# A minibinder on the surface of 2-keto-4-pentenoate hydratase

The surface the binder covered was mostly helical, with small alanines and larger greasy side chains bordered by charges and loops. It belonged to 2-keto-4-pentenoate hydratase from Acetobacteraceae, and a 69-residue minibinder lay across it, mainly by way of three strands.

The target's sequence: MITLDLAPPGEISLVCDTASAAVRLLSGRHTRAPLQALDDSEVPRTEDDAYRIQDAVAAALIVDQGNIMGWKVGAPSPTGLPFAAPLHEATLFNGDTTLAPGLCRHRGVEAEIVYRLGRDLPWRDQPWSLGEVMDAIDSVHTAIEIIDTRFVRPGSQPRLVHLADQASHGALVIGQGAKAWQRLSPFCDTVRLAFSDGRVIEHIGGNSAGDPRRLLVWLANHAMDRGIPLMAGCMITTGSMTDTIFVPHRA

The starting binder: MKEITKKEAEEILEELKKKYPDINFDLVEYLRKNFRGSSSGSKLVYLIARNKNGNVVKIFEFWFRVKDE

The predicted pose of the binder on its target:
Amino acid sequence: MITLDLAPPGEISLVCDTASAAVRLLSGRHTRAPLQALDDSEVPRTEDDAYRIQDAVAAALIVDQGNIMGWKVGAPSPTGLPFAAPLHEATLFNGDTTLAPGLCRHRGVEAEIVYRLGRDLPWRDQPWSLGEVMDAIDSVHTAIEIIDTRFVRPGSQPRLVHLADQASHGALVIGQGAKAWQRLSPFCDTVRLAFSDGRVIEHIGGNSAGDPRRLLVWLANHAMDRGIPLMAGCMITTGSMTDTIFVPHRA
Amino acid sequence: MKEITKKEAEEILEELKKKYPDINFDLVEYLRKNFRGSSSGSKLVYLIARNKNGNVVKIFEFWFRVKDE
């Protein structure tokens, strides 16, 4: 007889209960009160804890939102440690799609550049090089990421908690691609956001995480080491070209 | 880490379905064989338990041992 242990470990407070954290984060996606916080036993203490929570959440989202077809990758500074979260089919939209009003609770908006992978980067013993990763990109797109959180308000939690929470992803709206993208300067292009209330934000070049190419190579190796290597058709957004802008519910 | 065979996972799933008939269980093969060298790998598999309202109430993590083919 196979017996499952359904009781959580009760004796080591330094061990993060990543399954319980994932269940709690998933509960925050239903139409009810937002989360105030994770329990102390659920709080990720390391990057590994946060990514294990992300993986459990992603597994559940595969059932509800479809396969992983994208990634977000960012960093807190040009030299800071990158971070990533997987994105599912149901939250990737074409630029001409109208989003449902209730899709995201908190409507932060960021302008971003998306790179589409044209071939697989399967697992192997050696790390992927910058050249190999860039050669695999077949188009570049403008995009708008809608930032959301399962908590009371964005940024209210420790960094690793928001990382575990799909890095605060809500939705990604992807524009038309450019296949001759090497002639573009995606690192220096002007980004323009226009809102229904008439505000326009323009940003000339620069990603707060620095050179997006280091994010792409880091992601390829991070995903491989995490056991979910990047596949052809994957849409990779490389973090904001603008500060996060929160839009009223009717925008 | 809990490492089991595919047959053991199926037996666990059948026992859970009998014990909790109002719970919907999904087995999700997430990832990865251990690609760091040896002849066999393990896959990370999640068992997702949902109540009848569709809310996730429990997640179990297993590592399947994958026999060489």
């Amino acid at each position: 007889m196979i017996t499952l242990d359904l009781a959580p470990p009760g004796e080591i407070s330094l061990v993060c209960d990543t399954a319980s954290a994932a269940v709690r984060l998933l509960s925050g996606r239903h139409t009810r009160a937002p989360l105030q916080a994770l329990d102390d036993s659920e709080v990720p203490r390391t990057e590994d804890d946060a990514y294990r929570i992300q993986d459990a959440v992603a597994a559940a989202l595969i059932v509800d939102q479809g396969n992983i077809m994208g990634w977000k990758v960012g960093a807190p500074s040009p030299t800071g440690l990158p971070f990533a979260a997987p994105l599912h089919e149901a939250t990737l939209f074409n630029g001409d799609t109208t989003l449902a009003p209730g899709l995201c609770r908190h409507r932060g908006v960021e302008a971003e550049i998306v790179y589409r992978l044209g071939r697989d980067l399967p697992w192997r013993d050696q790390p992927w090089s910058l050249g190999e990763v860039m050669d695999a990109i077949d188009s570049v797109h403008t995009a708008i990421e809608i930032i959301d959180t399962r908590f009371v308000r964005p940024g209210s939690q420790p960094r690793l908690v928001h990382l575990a929470d799909q890095a605060s992803h809500g939705a990604l709206v992807i524009g038309q691609g450019a296949k001759a993208w090497q002639r573009l300067s995606p690192f220096c292009d002007t980004v323009r956001l226009a809102f229904s209330d008439g505000r326009v934000i323009e940003h000339i070049g620069g990603n707060s995480a620095g050179d997006p190419r280091r994010l792409l190579v880091w992601l390829a190796n991070h995903a491989m080491d995490r056991g979910i290597p990047l596949m052809a058709g994957c849409m990779i957004t490389t973090g904001s070209m603008t500060d996060t802008i929160f839009v009223p519910h009717r925008a | 880490m809990k490492e089991i065979t595919k047959k053991e996972a199926e037996e666990i799933l059948e026992e859970l379905k009998k014990k909790y008939p109002d719970i919907n269980f999904d087995l999700v093969e997430y990832l990865r064989k251990n690609f760091r060298g040896s002849s066999s790998g393990s896959k990370l598999v999640y068992l997702i338990a949902r109540n009848k309202n569709g809310n996730v109430v429990k997640i179990f993590e297993f590592w399947f041992r994958v026999k060489d083919e």

Structures and binding effects alike came from computation, not measurement. In each round, a script made one edit to the binder, and the result was compared with the parent, the best design up to that point.

## The second strand and the loop beyond it

We began with Arg50Glu, which appeared in the prediction to compromise binding severely. The binder's arginine had formed a salt bridge with the target's Asp64, hydrogen-bonded to the backbone of Ala60 and rested against Val63. With glutamate, the model could not place the binder reliably, plausibly because one negative charge now faced another.

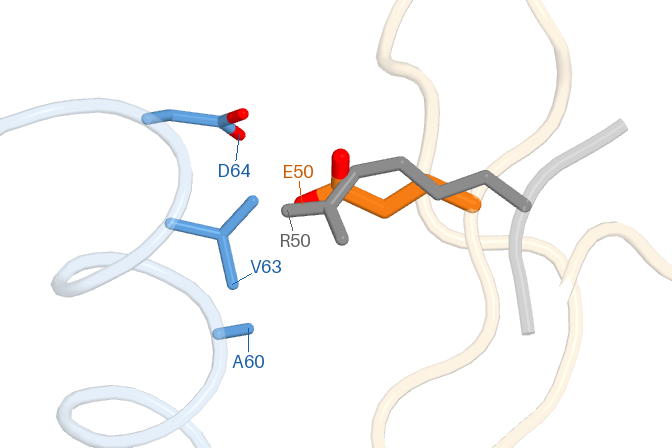
Arg50Glu laid onto the parent's pose, with the old side chain gray, the new one orange, and the target's Ala60, Val63 and Asp64 blue. Only one of the repeated predictions is pictured each time, with dashes for its possible hydrogen bonds; the description keeps to bonds found in a majority of the models.

Next came Arg50Leu, and this binder was predicted to bind more weakly than the parent. Leucine kept none of arginine's contacts, and a new backbone hydrogen bond from the binder's Arg32 to the target's Gly227 did not compensate. Since even an uncharged replacement cost something, arginine's reach and charge probably both mattered.

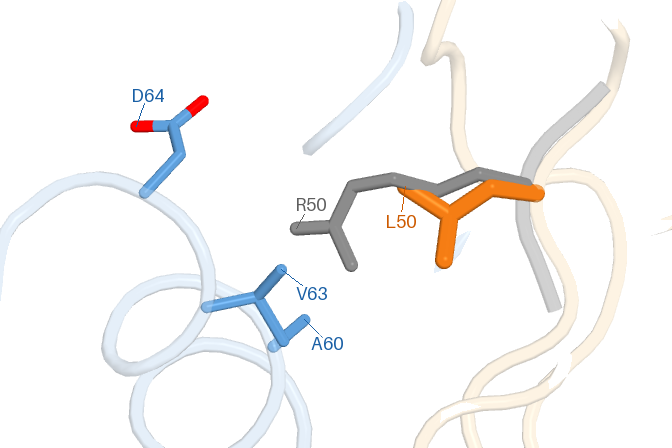
Arg50Leu beside the target's Ala60, Val63 and Asp64.

With Asn55His, predicted binding stayed put. Histidine still touched the target's His30 but lacked asparagine's hydrogen bond to it. The backbone of the binder's Val56 supplied one instead, perhaps evening the trade.

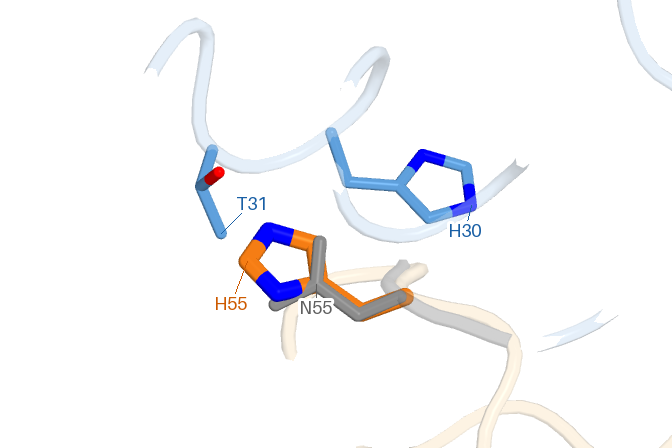
Asn55His near the target's His30 and Thr31.

## The first strand and the binder's helix

Tyr30Phe appeared neutral in the calculation. Removing the hydroxyl cost a hydrogen bond to the target's Asp55, but the ring stayed against Asp55, Ala59 and Ile228 and also met Ala58, Ile62 and Ile68. That suggested the ring's fit among nonpolar neighbors counted for more than its polar tip.

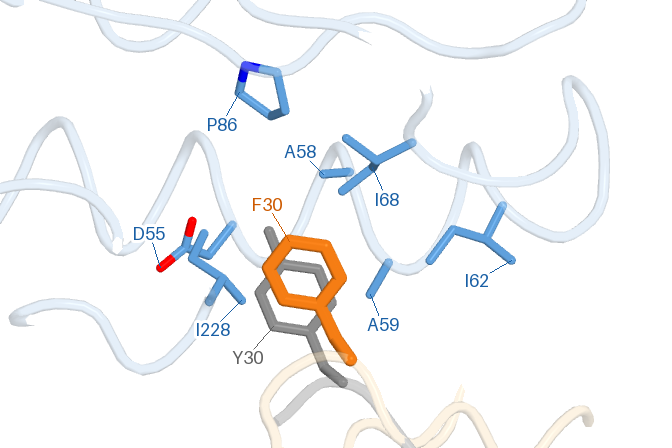
Tyr30Phe among the target's Asp55, Ala58, Ala59, Ile62, Ile68 and Ile228.

Then came Glu11Gln, which was expected to bind about as strongly as the parent. Neither side chain at this helix position held a lasting contact with the target, so removing the charge presumably had little to disturb.

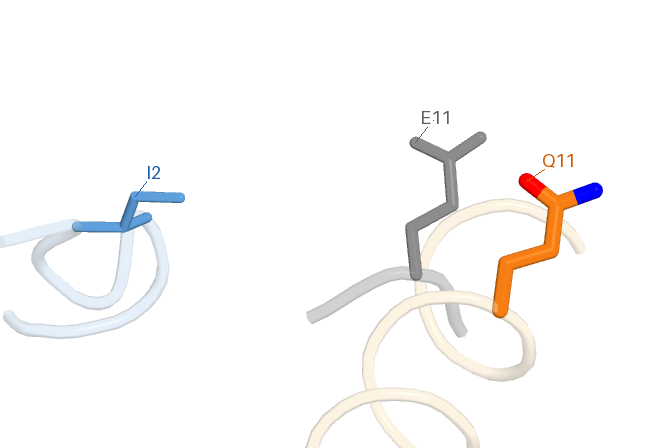
Glu11Gln with the target's Ile2.

As for Arg32Lys, computed binding hardly moved. Arginine had lain against the target's Trp123 and Gly227. Lysine kept the positive charge and gave up that packing, while its backbone hydrogen-bonded to the backbone of Gly227.

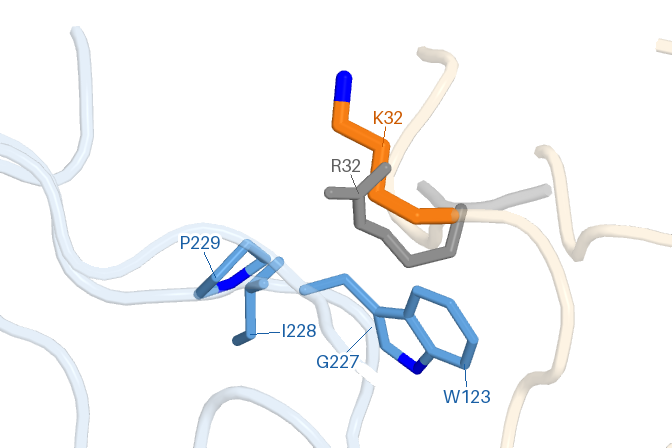
Arg32Lys near the target's Trp123, Gly227, Ile228 and Pro229.

Phe35Ile, in the loop just past that strand, looked neutral in the model. Phenylalanine had touched the target's Trp123, and the smaller isoleucine found no regular partner. That meeting of aromatic rings was apparently dispensable.

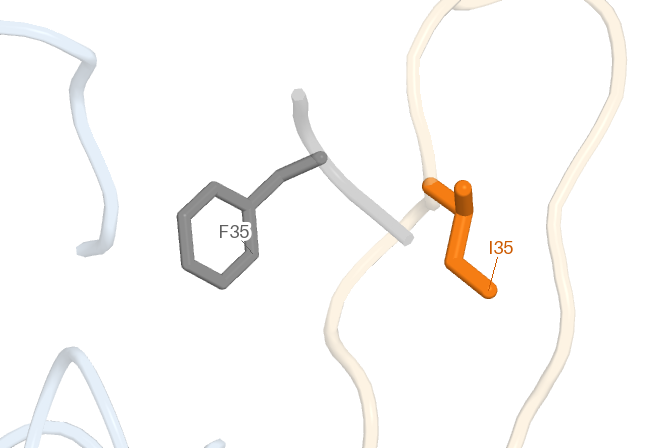
Phe35Ile, with the old binder laid onto the new pose and no target residue close enough to draw.

Back on the helix we had Glu8Tyr, whose predicted binding was close to the parent's. Neither residue engaged the target consistently. A large ring offers plenty of surface, but here it seemed to have nothing to cover.

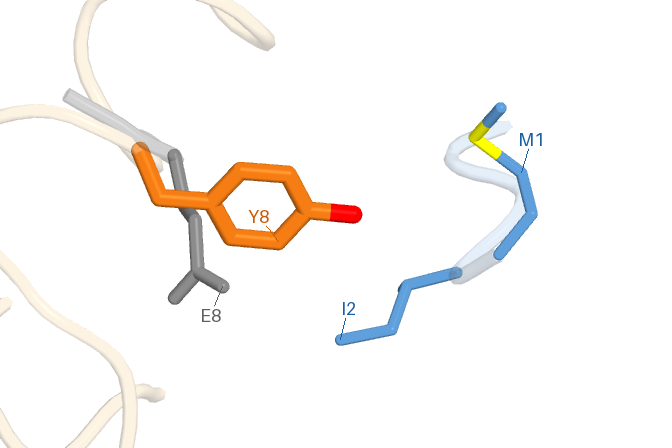
Glu8Tyr with the target's Met1 and Ile2.

## Side chains over the target's helices

With Tyr46Met, predicted binding went down. Methionine reached the same target residues as tyrosine, namely Asp55, Ala56 and Ala59. The binder's Lys33 lost touch with the target's Trp123, but that had happened in neutral rounds too. The contacts therefore left the drop unexplained, though a flat, rigid ring may cover small alanines better than a flexible chain does.

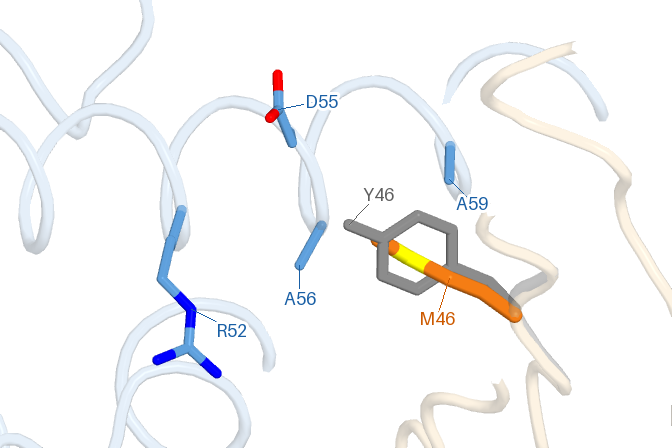
Tyr46Met over the target's Arg52, Asp55, Ala56 and Ala59.

Val28Ile appeared to make little difference to modelled binding. Both branched, nonpolar side chains sat against the target's Ala59, so the extra carbon seemed to fit without adding anything useful.

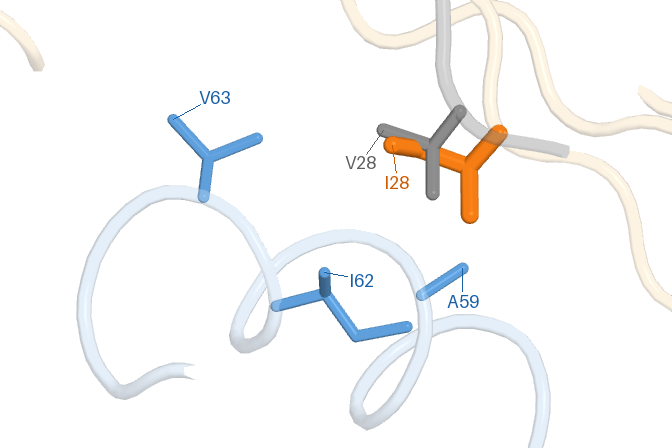
Val28Ile beside the target's Ala59, Ile62 and Val63.

The reverse swap, Ile48Val, also gave a binder predicted to hold about as well as the parent. Isoleucine had spanned the target's Ala59 and Ala60, while valine reached only Ala60. Other binder side chains had already covered Ala59, which may have softened the loss.

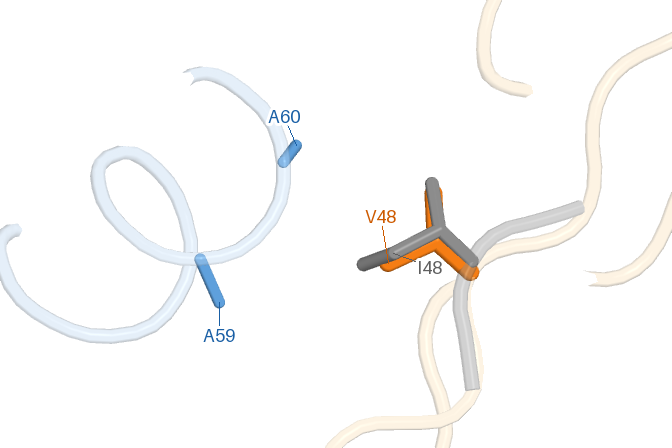
Ile48Val against the target's Ala59 and Ala60.

For Val56Met, computed binding fell sharply. Valine had nestled against the target's Leu26, and methionine kept that contact and added Val23. Elsewhere, the binder's Leu31 and Ile59 picked up the target's Gly227 and Ala22, respectively. So a design could touch more and still fare much worse. The contacts did not say why, although the longer chain may have strained a snug site.

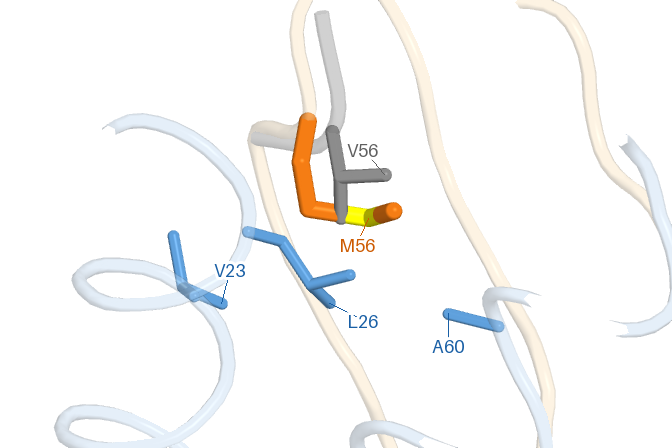
Val56Met among the target's Val23, Leu26 and Ala60.

## The target's loops and N terminus

Arg32Tyr appeared in the prediction to boost binding, and it became the new parent. Arginine's packing with the target's Trp123 and Gly227 gave way to a hydrogen bond between the backbones of Tyr32 and Gly227, and the binder's Leu31 settled against that glycine too.

Now, lysine had made the same bond with no benefit, so the bond alone could not account for the gain. Tyrosine is comfortable in strands and may have steadied this one, but that remained an inference.

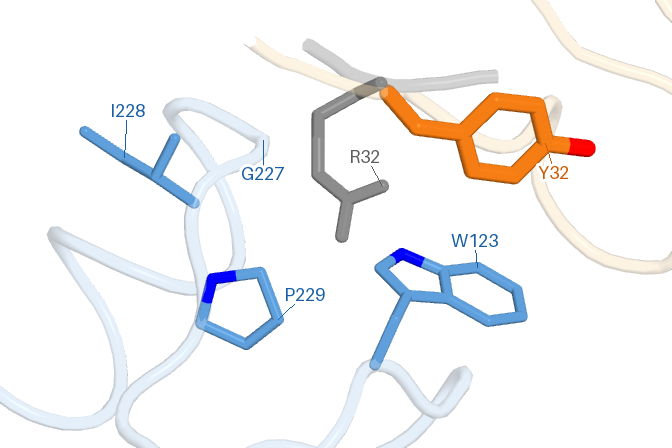
Arg32Tyr near the target's Trp123, Gly227, Ile228 and Pro229.

On that background came Leu31Phe, and this binder was expected to bind more weakly than its parent. Phenylalanine kept leucine's contact with the target's Gly227 and added Arg226. However, the binder's Tyr32 lost its backbone hydrogen bond, and its Val28 came away from the target's Ile62. The bulkier ring may have nudged the strand out of position.

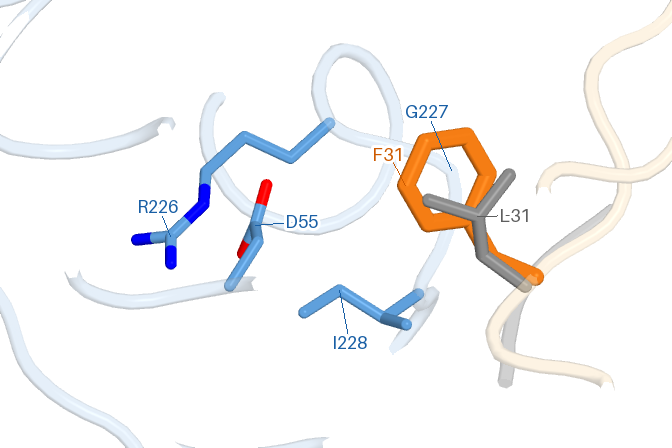
Leu31Phe beside the target's Asp55, Arg226, Gly227 and Ile228.

With Glu15Lys, predicted binding stayed about level. Glutamate had only grazed the target's Met1, and lysine made no persistent contact, which probably explained why reversing the charge mattered so little. The binder's Tyr20 and Ile23 reached the target's Ile2 and its Val28 left Ile62, with no net benefit.

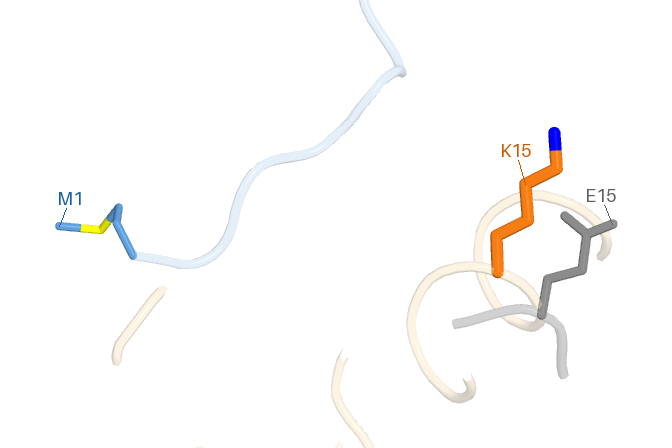
Glu15Lys with the target's Met1.

Asn34Arg appeared to strengthen computed binding, and it was kept alongside Tyr32. Both residues lay against the target's Trp123, but arginine's flat, positive tip is well suited to an aromatic face and may have made a better partner. Farther off, the binder's Tyr20 hydrogen-bonded to the backbone of the target's Met1 and joined Ile23 against the target's Ile2. Those Ile2 contacts had also appeared with Glu15Lys, so they were unlikely to be the whole explanation.

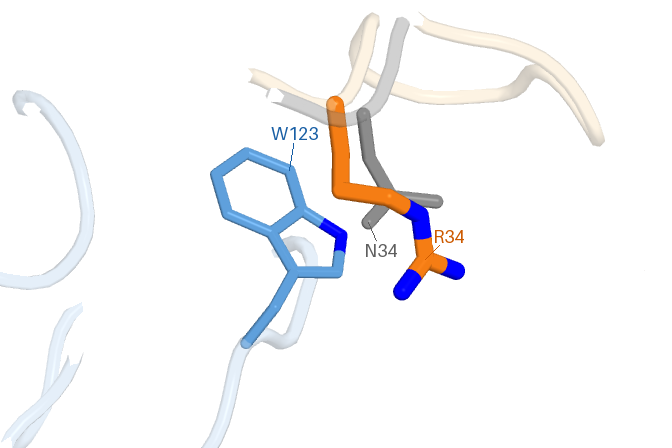
Asn34Arg against the target's Trp123.

## The whole interface

The best design carried Arg32Tyr and Asn34Arg. It was predicted to bind far better than the starting binder, with a confidently modelled interface.

Its sequence: MKEITKKEAEEILEELKKKYPDINFDLVEYLYKRFRGSSSGSKLVYLIARNKNGNVVKIFEFWFRVKDE

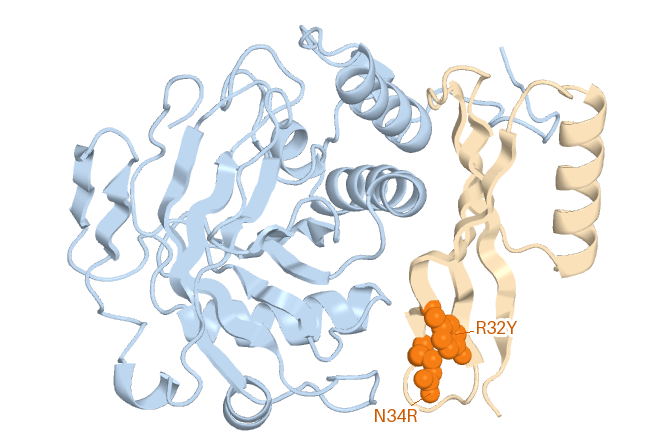
The final complex, with the target pale blue, the binder pale orange, and the changed side chains, Tyr32 and Arg34, as orange spheres.

So what did this target want? The predictions favored a nonpolar cover for the helix around its Ala59. On the binder, that meant tyrosine over methionine at 46, either tyrosine or phenylalanine at 30, and valine or isoleucine at 28 and 48. At the edge of that patch, they strongly favored the binder's Arg50 facing the target's Asp64. Its Glu61 also paired with the target's Arg52, though that pairing went untested.

Along the target's loops, the predictions favored the binder's Leu31 and Tyr32 beside Gly227, and its Arg34 against Trp123. Near the target's Leu26, they preferred a compact valine at binder position 56. The edits at binder positions 8, 11, 15, 35 and 55 mattered little.

What they argued against was an acid or a shorter greasy residue at binder position 50, losing the ring at 46, and extra bulk at 31 or 56, where reaching more of the target came with weaker predicted binding.